Interviewer: The target is a HigA family addiction module antidote protein from a Nitrospirota bacterium: MVTIGHLLEHPGVILKEEFMEPLGISQSRLAREIGVSFVRINEIVRRKRGFTPDTAIRVAKYFGNTPQFWLHWQSNYDLQKTLSAHKKEYRRIPSLDHAVGQ

The starting antibody Fv, numbered sequentially along each chain, is: VH: QVQLVQSGAEVKKPGASVKVSCRASGYTSRAATDSWVRQAPGQGLEWMGWIYAYPPGMDYSQKLQGRVTMTTDTSTNTVYMELRTLQSDDTAVYYCAREDLVPNPGGGPGRKMVWGQGTTVTVSS VL: DVVMTQSPLSLPVTLGQPASISCRSSQSLDDFLGFTLLNWFQQGPGQSPRRLIYKASNRASGVPDRFSGSGSGTDFTLKISRVEAEDVGVYYCMQDRYSPPTFGGGTKVEIK

Backbone model:
């Protein structure tokens, strides 16, 4: 069991700060080497675009981690953001298991 | 430059639990992965599980499923491994390890794995 | 589980000479991205393990260039080009292609 005490950063921040910057890899170099447009990488690091399976595979091959790392990060980020934005709406959804003990 | 320091040796009776801590000092990546590995006396290495803080997740050895819990406290940069229902064959040195991406000299991506000093757990009646 | 078989179990070596350790897996360790997920570790007497090689042939940061790994599929080799006194200890191969990761039984390297 793992606990996070604050909201996740967008996975593009992780790509920039934990992978590209420590290795001295520019956005244009990354885009060229993984075969995607500069705009795709720029929008990801600017938190305007998420990781798709295609992007996750390409980035994972390049840096030597897993596509699952990027996709799990993206999924958890999206979940936290969505919950935060629509909290009251989700609280109204009934639970199937709640009704019995009356 | 990352250093992992584990809690001290423990002596336990069968049926008890043990919780070993592993605290990191120095720089650590949010993308780092932690592992627990044990080594029974005179034996080889046995993987126990992985844990990562960001996003949270873990994967345990099927052999230990139900008896092991791994947790992290990101505020203290510490990972914990708890093993319950101890038996004599759980006597071992328990290691934590952290893997991170690092730059190689001359450029390009490298990998570094740092190990804790080990924690001896003895289970005897 | 993937079985990792090392040979030899014990390897007496002469300082300054080459040494070679074999590891065989019960399943291919090549993944769909073209990586070969085989690691080599060394554990000196009374010490924690350290990783020497990852992805079959990549030297971990800080590991001397006298260590090299090779192989793909199911057959792997760790070589030490010129053995030094600090190279004594037990060497383990380990696969992380399949869950659970599994270690070989170890090869004890001793100076003659």
């Amino acid at each position: 069991m793992v606990t996070i005490g604050h909201l996740l950063e967008h996975p593009g921040v992780i790509l920039k700060e934990e992978f590209m910057e420590p290795l001295g890899i520019s956005q244009s170099r990354l885009a060229r080497e993984i075969g995607v447009s500069f705009v795709r990488i720029n929008e990801i690091v600017r938190r305007k675009r998420g990781f798709t399976p295609d992007t996750a595979i390409r980035v994972a091959k390049y840096f030597g981690n897993t596509p699952q790392f990027w996709l799990h990060w993206q999924s958890n980020y999206d979940l936290q953001k969505t919950l935060s934005a629509h909290k009251k709406e989700y609280r109204r959804i009934p639970s199937l298991d709640h009704a019995v003990g009356q | 430059q990352v250093q992992l320091v584990q809690s001290g040796a423990e002596v336990k009776k069968p049926g008890a639990s043990v919780k070993v801590s592993c605290r990191a000092s120095g720089y650590t990546s949010r993308a780092a992965t932690d592992s627990w590995v044990r080594q029974a006396p005179g034996q080889g290495l046995e993987w126990m599980g992985w844990i990562y803080a960001y996003p949270p997740g873990m994967d345990y050895s099927q052999k230990l499923q139900g008896r092991v819990t791994m947790t992290t406290d990101t505020s203290t940069n510490t990972v914990y491994m708890e093993l319950r229902t101890l038996q004599s064959d759980d006597t071992a040195v328990y290691y934590c390890a952290r893997e991170d991406l690092v730059p190689n000299p001359g450029g390009g991506p490298g990998r570094k794995m740092v190990w804790g000093q080990g924690t001896t757990v003895t289970v005897s009646s | 589980d993937v079985v990792m078989t090392q040979s030899p179990l014990s390897l007496p070596v002469t300082l300054g000479q080459p040494a070679s350790i074999s590891c065989r897996s019960s399943q291919s360790l090549d993944d769909f991205l073209g990586f070969t997920l085989l690691n080599w570790f060394q554990q000196g007497p009374g010490q924690s393990p350290r990783r020497l090689i990852y992805k079959a042939s990549n030297r971990a940061s800080g590991v001397p260039d006298r260590f090299s790994g090779s192989g793909s599929g199911t057959d792997f080799t760790l070589k030490i080009s010129r053995v030094e006194a600090e190279d004594v200890g037990v060497y383990y191969c380990m696969q992380d292609r399949y869950s659970p990761p599994t270690f070989g039984g170890g090869t004890k390297v001793e100076i003659k």

Designer: All structures and binding effects here are computed predictions, not measurements.

Interviewer: True or false: VH L101A with VH G108Y would boost affinity.

Designer: False; predicted affinity stays level. In CDR-H3, Leu101 grazes target Phe19, whereas alanine rests against target Phe69. Neither glycine nor tyrosine at VH 108 makes steady contact. We keep the starting design as the parent.

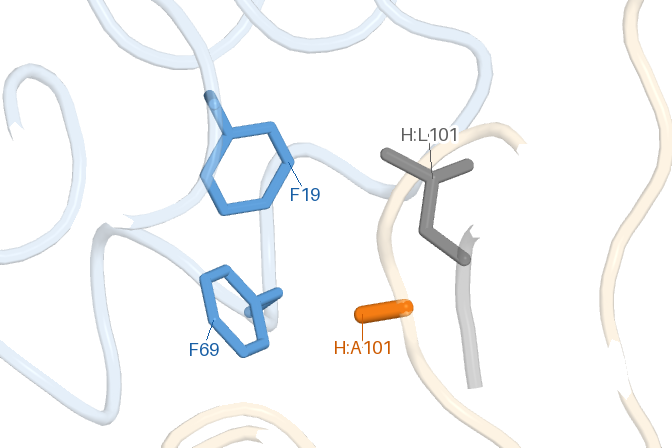
VH L101A beside target Phe19 and Phe69, with the old side chain gray, the new orange and target residues blue. The close-ups each come from a single predicted structure, whose polar contacts are dashed; the text goes by what most predictions agree on, which may be fewer bonds.

Interviewer: Can you tell me whether VH V102I with VL K55H improves or worsens binding?

Designer: Neither; the prediction is neutral. Isoleucine gives up valine's marginal contact with target Leu23. In CDR-L2, histidine packs against target Gly64 where lysine hydrogen-bonded to its backbone, apparently an affordable trade.

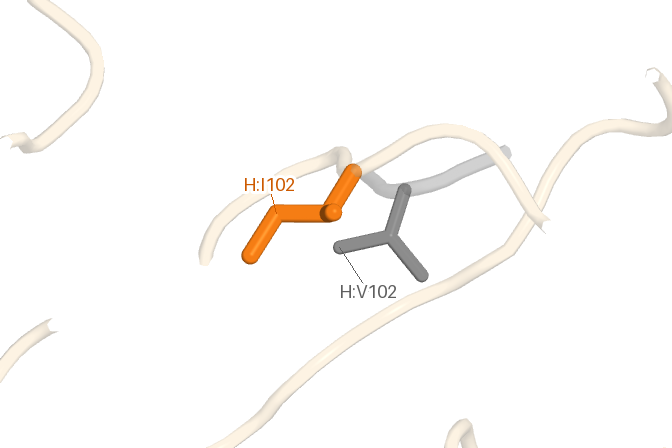
VH V102I, with no target residue close enough to draw.

Interviewer: Suppose VH G57E and VL L33M were introduced. What would happen?

Designer: Probably little change in predicted binding. In CDR-H2, glutamate adds hydrogen bonds to target His72 and Asn76. In CDR-L1, methionine keeps leucine's contacts with target Lys61 and Pro67 and also reaches Ala60. The extra contacts bring no evident benefit, so the parent stays.

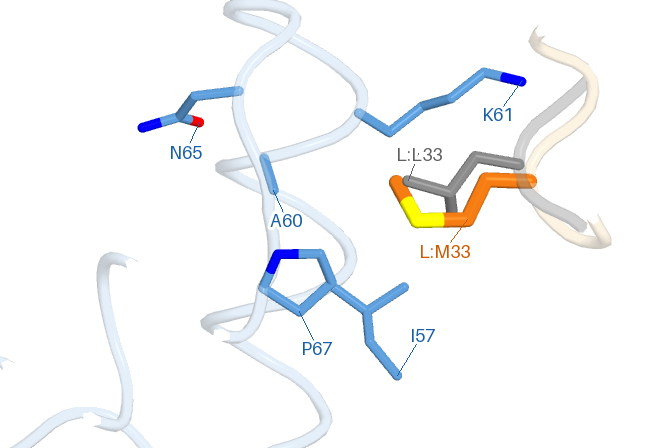
VL L33M among target Ile57, Ala60, Lys61, Asn65 and Pro67.

Interviewer: True or false: VH A31F with VL K55D would raise affinity.

Designer: False; predicted affinity falls sharply, and the variant has no reliable pose. Ala31 in CDR-H1 nestles against target Phe19 and Phe69, where another ring may not fit. Aspartate cannot donate lysine's hydrogen bond to the target Gly64 backbone. Either edit could be responsible.

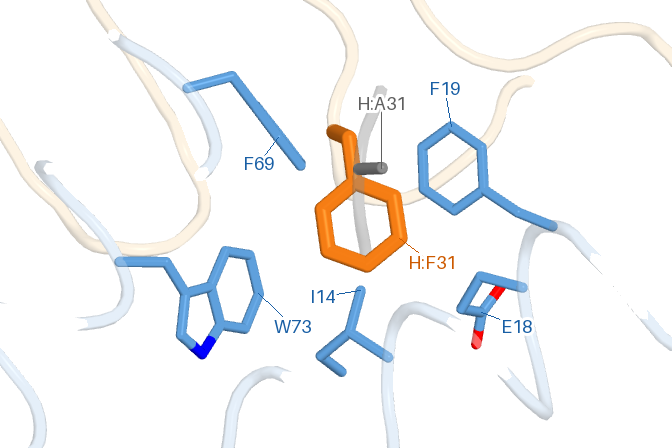
VH A31F with target Ile14, Glu18, Phe19, Phe69 and Trp73.

Interviewer: Do VH S29G and VH G108D together improve or worsen binding?

Designer: Neither; they look neutral in the model. Removing serine's hydroxyl costs a hydrogen bond to target Glu18, but the VH Arg30 backbone gains one to that residue, perhaps compensating. VH 108 still has no stable contact.

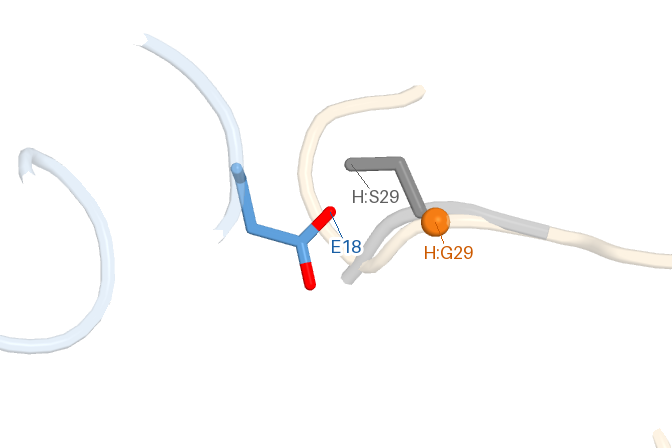
VH S29G next to target Glu18.

Interviewer: Suppose we introduce VH A53P alone?

Designer: Binding is predicted to improve. Alanine only brushes target Val2, while proline packs against target Trp73. Nearby, VH Tyr54 gains contact with target His72, and the VH Pro55 backbone hydrogen-bonds to target Asn76. Proline's nonpolar ring suits an aromatic surface, and its rigidity may help shape CDR-H2. This becomes the parent.

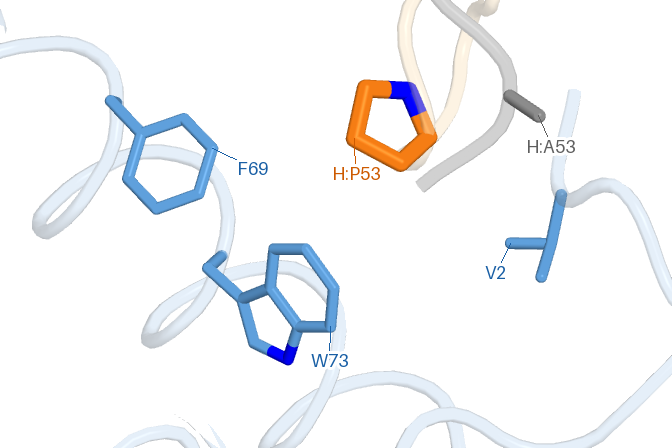
VH A53P with target Val2, Phe69 and Trp73.

Interviewer: True or false: adding VH P55I and VL Y98H would boost affinity.

Designer: True, predicted affinity goes up. Pro55 touches target Thr3, Leu8 and Asn76; isoleucine keeps Leu8 and lays its hydrophobic side chain against His72 and Trp73. VH Tyr52 gains target Phe69 and His72, although VH Pro53 leaves Trp73. VL 98, in CDR-L3, makes no steady contact either way, so I suspect the isoleucine, but no variant separates them. Both edits carry forward.

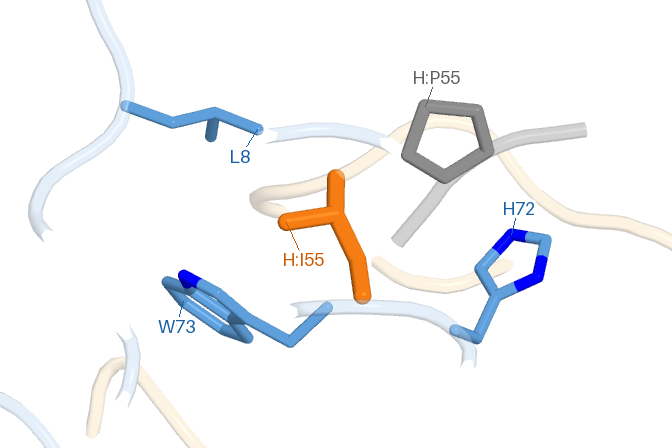
VH P55I against target Leu8, His72 and Trp73.

Interviewer: Can you tell me whether VH A31L improves or worsens binding?

Designer: It greatly worsens predicted binding. Leucine retains target Phe19 and Phe69 and adds Glu18, but VH Ser29 loses its hydrogen bond to Glu18 and VH Tyr52 loses Phe69. The larger side chain seems to displace its neighbors. Together with the phenylalanine variant, this suggests room for only a small residue.

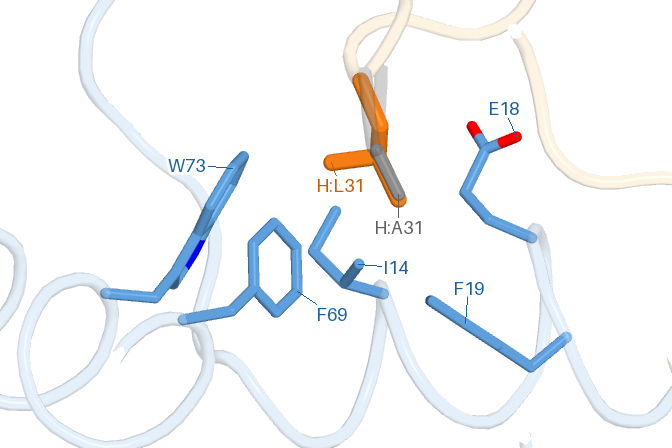
VH A31L with target Ile14, Glu18, Phe19, Phe69 and Trp73.

Interviewer: Suppose VH R30Q were introduced. What then?

Designer: Modelled binding weakens. Arginine forms salt bridges with target Glu17 and Glu18 and packs against Ile14. Uncharged glutamine loses these and touches target Trp73 instead. This acidic patch appears to need a long, positive partner.

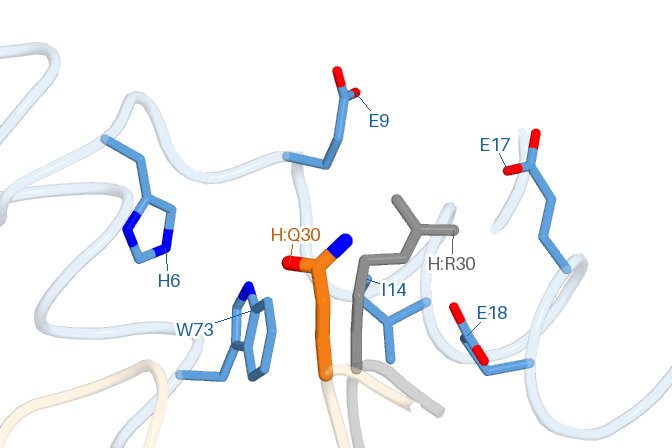
VH R30Q near target Glu9, Ile14, Glu17, Glu18 and Trp73.

Interviewer: True or false: VH L101I with VL G34R would raise affinity.

Designer: False; predicted affinity goes down. In this parent Leu101 contacts target Phe69, and isoleucine switches to Phe19. VL 34, in CDR-L1, only skims target Lys61 before and after. Charge repulsion there is conceivable, but the contacts don't settle the cause.

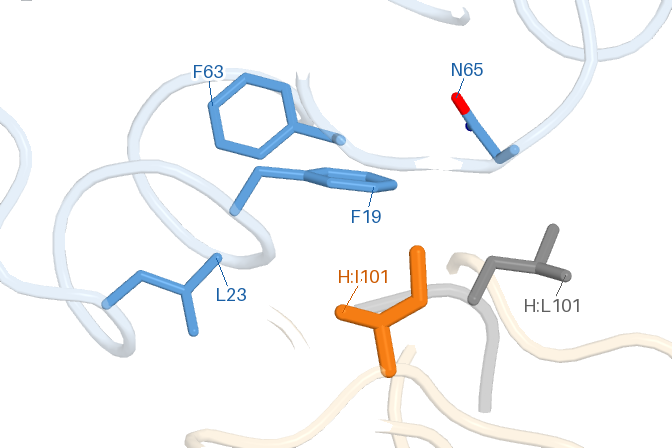
VH L101I with target Phe19, Leu23, Phe63 and Asn65.

Interviewer: Does VH R30H with VH P103W improve or worsen binding?

Designer: It worsens predicted binding substantially. Histidine hydrogen-bonds to target Glu18 and touches Trp73, but it is shorter and mostly uncharged, and the salt bridges vanish. Replacing Pro103 with bulky tryptophan keeps target Leu23 but exchanges Phe63 for Pro22. The lost charge echoes the glutamine result, though both edits may contribute.

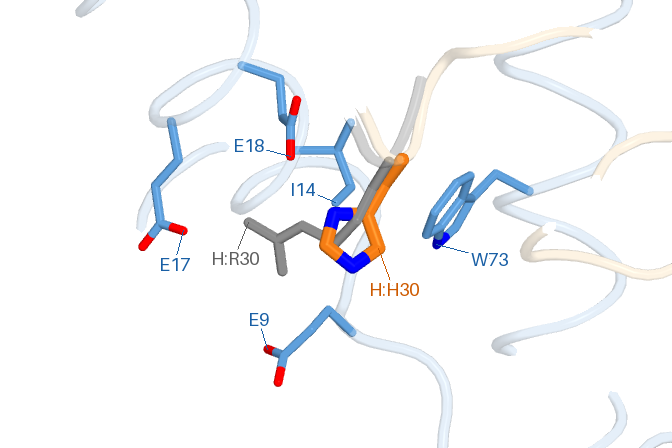
VH R30H near target Glu9, Ile14, Glu17, Glu18 and Trp73.

Interviewer: Suppose we make VH P56R and VH R111S?

Designer: Binding would probably weaken, by the prediction. Pro56 packs against target Val2, Ile4 and Asn76, whereas arginine hardly reaches Met1 and Thr3. At VH 111 in CDR-H3, short serine loses arginine's backbone hydrogen bonds to target Phe63 and Gly64, and its packing on Gly64. Either site could account for the decline.

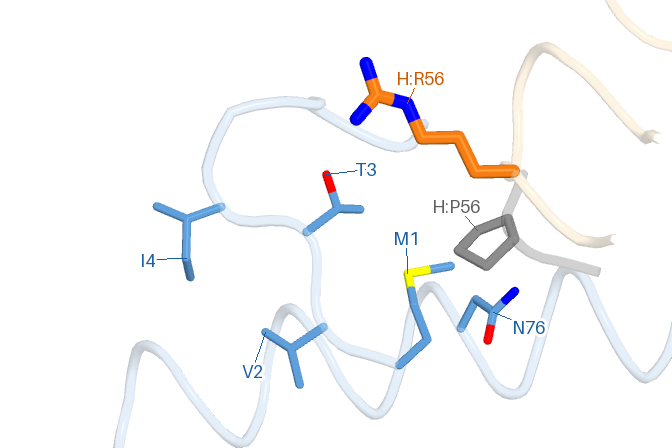
VH P56R with target Met1, Val2, Thr3, Ile4 and Asn76.

Interviewer: True or false: VH L101S alone would boost affinity.

Designer: False; computed affinity stays level. Serine moves from target Phe69 to Phe19, and VH Arg111 loses its hydrogen bond to target Gly64. Isoleucine makes the same switch, so that move alone is unlikely to explain its variant's decline. The parent is unchanged.

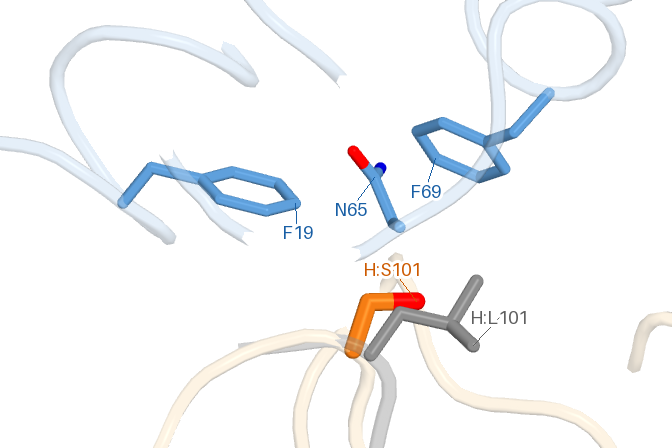
VH L101S beside target Phe19, Asn65 and Phe69.

Interviewer: Can you tell me whether VH P56G with VH R111F improves or worsens binding?

Designer: It improves predicted binding. Glycine keeps only faint contact with target Val2 and Ile4, and phenylalanine packs on target Gly64 without arginine's hydrogen bonds. Meanwhile, VH Arg30 gains a salt bridge to target Glu9, and VH Tyr54 hydrogen-bonds to Glu9 and takes over Leu8 from VH Ile55. Glycine may let CDR-H2 resettle, and a flat ring may cover Gly64 as serine cannot. Neither edit is isolated; both enter the parent.

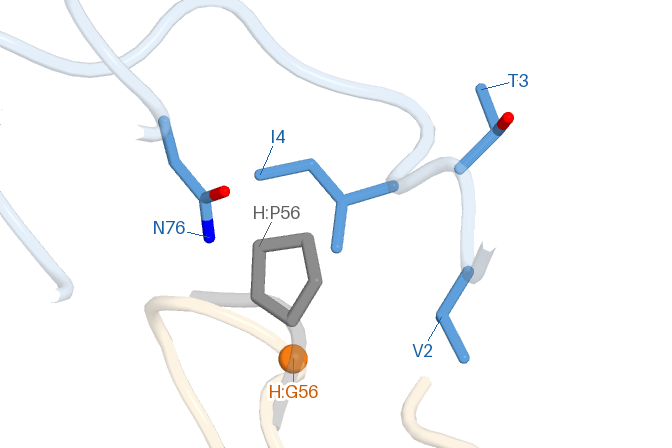
VH P56G with target Val2, Thr3, Ile4 and Asn76.

Interviewer: Suppose VH Y52I and VH V102S were introduced?

Designer: Predicted binding weakens. Isoleucine keeps target Phe69 but trades tyrosine's His72 contact for Trp73. Valine now packs against target Phe19 and Leu23, and polar serine abandons them for Glu18. VH Ser29 and Tyr54 also lose their hydrogen bonds to target Glu18 and Glu9. Poorer packing at either site could be the cause.

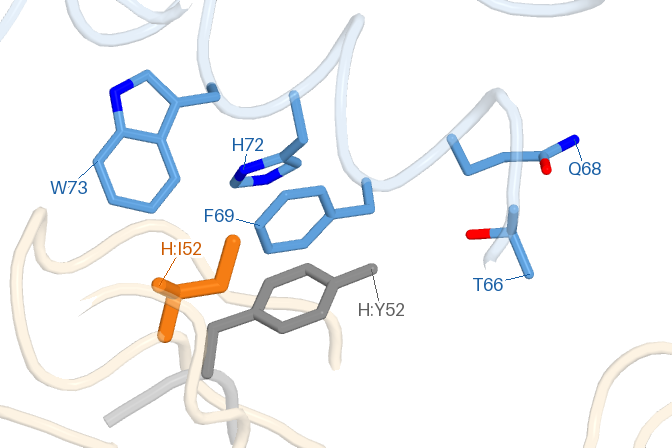
VH Y52I with target Thr66, Gln68, Phe69, His72 and Trp73.

Interviewer: Which design is best overall?

Designer: The parent carrying VH A53P, P55I, P56G and R111F with VL Y98H. Its modelled interface is confident, and it is predicted to bind far better than the start: VH: QVQLVQSGAEVKKPGASVKVSCRASGYTSRAATDSWVRQAPGQGLEWMGWIYPYIGGMDYSQKLQGRVTMTTDTSTNTVYMELRTLQSDDTAVYYCAREDLVPNPGGGPGFKMVWGQGTTVTVSS VL: DVVMTQSPLSLPVTLGQPASISCRSSQSLDDFLGFTLLNWFQQGPGQSPRRLIYKASNRASGVPDRFSGSGSGTDFTLKISRVEAEDVGVYYCMQDRHSPPTFGGGTKVEIK

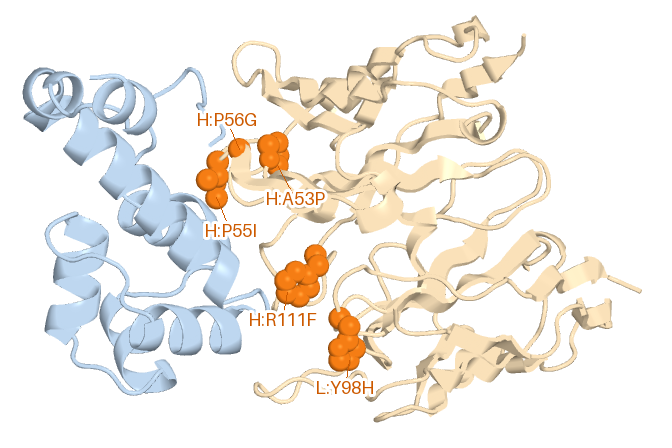
The final complex, with the target pale blue, the binder pale orange and changed side chains as orange spheres.

Interviewer: What does this target want from a binder?

Designer: The predictions favor arginine at VH 30 for target Glu9, Glu17 and Glu18, beside a small alanine at VH 31 against Phe19 and Phe69. For the target's Phe69, His72 and Trp73 surface, they favor aromatic and hydrophobic side chains at VH 52, 54 and 55, in a loop with Pro53 and Gly56.

With less certainty, they favor compact nonpolar residues at VH 102 and 103 over target Phe19 and Leu23, and phenylalanine at VH 111 over Gly64. VL Leu33, Phe35 and Lys55 hold the target's Lys61 to Pro67 stretch, while VH 101 and 108 look fairly tolerant. Above all, the predictions argue against bulk at VH 31 and against losing the positive charge at VH 30.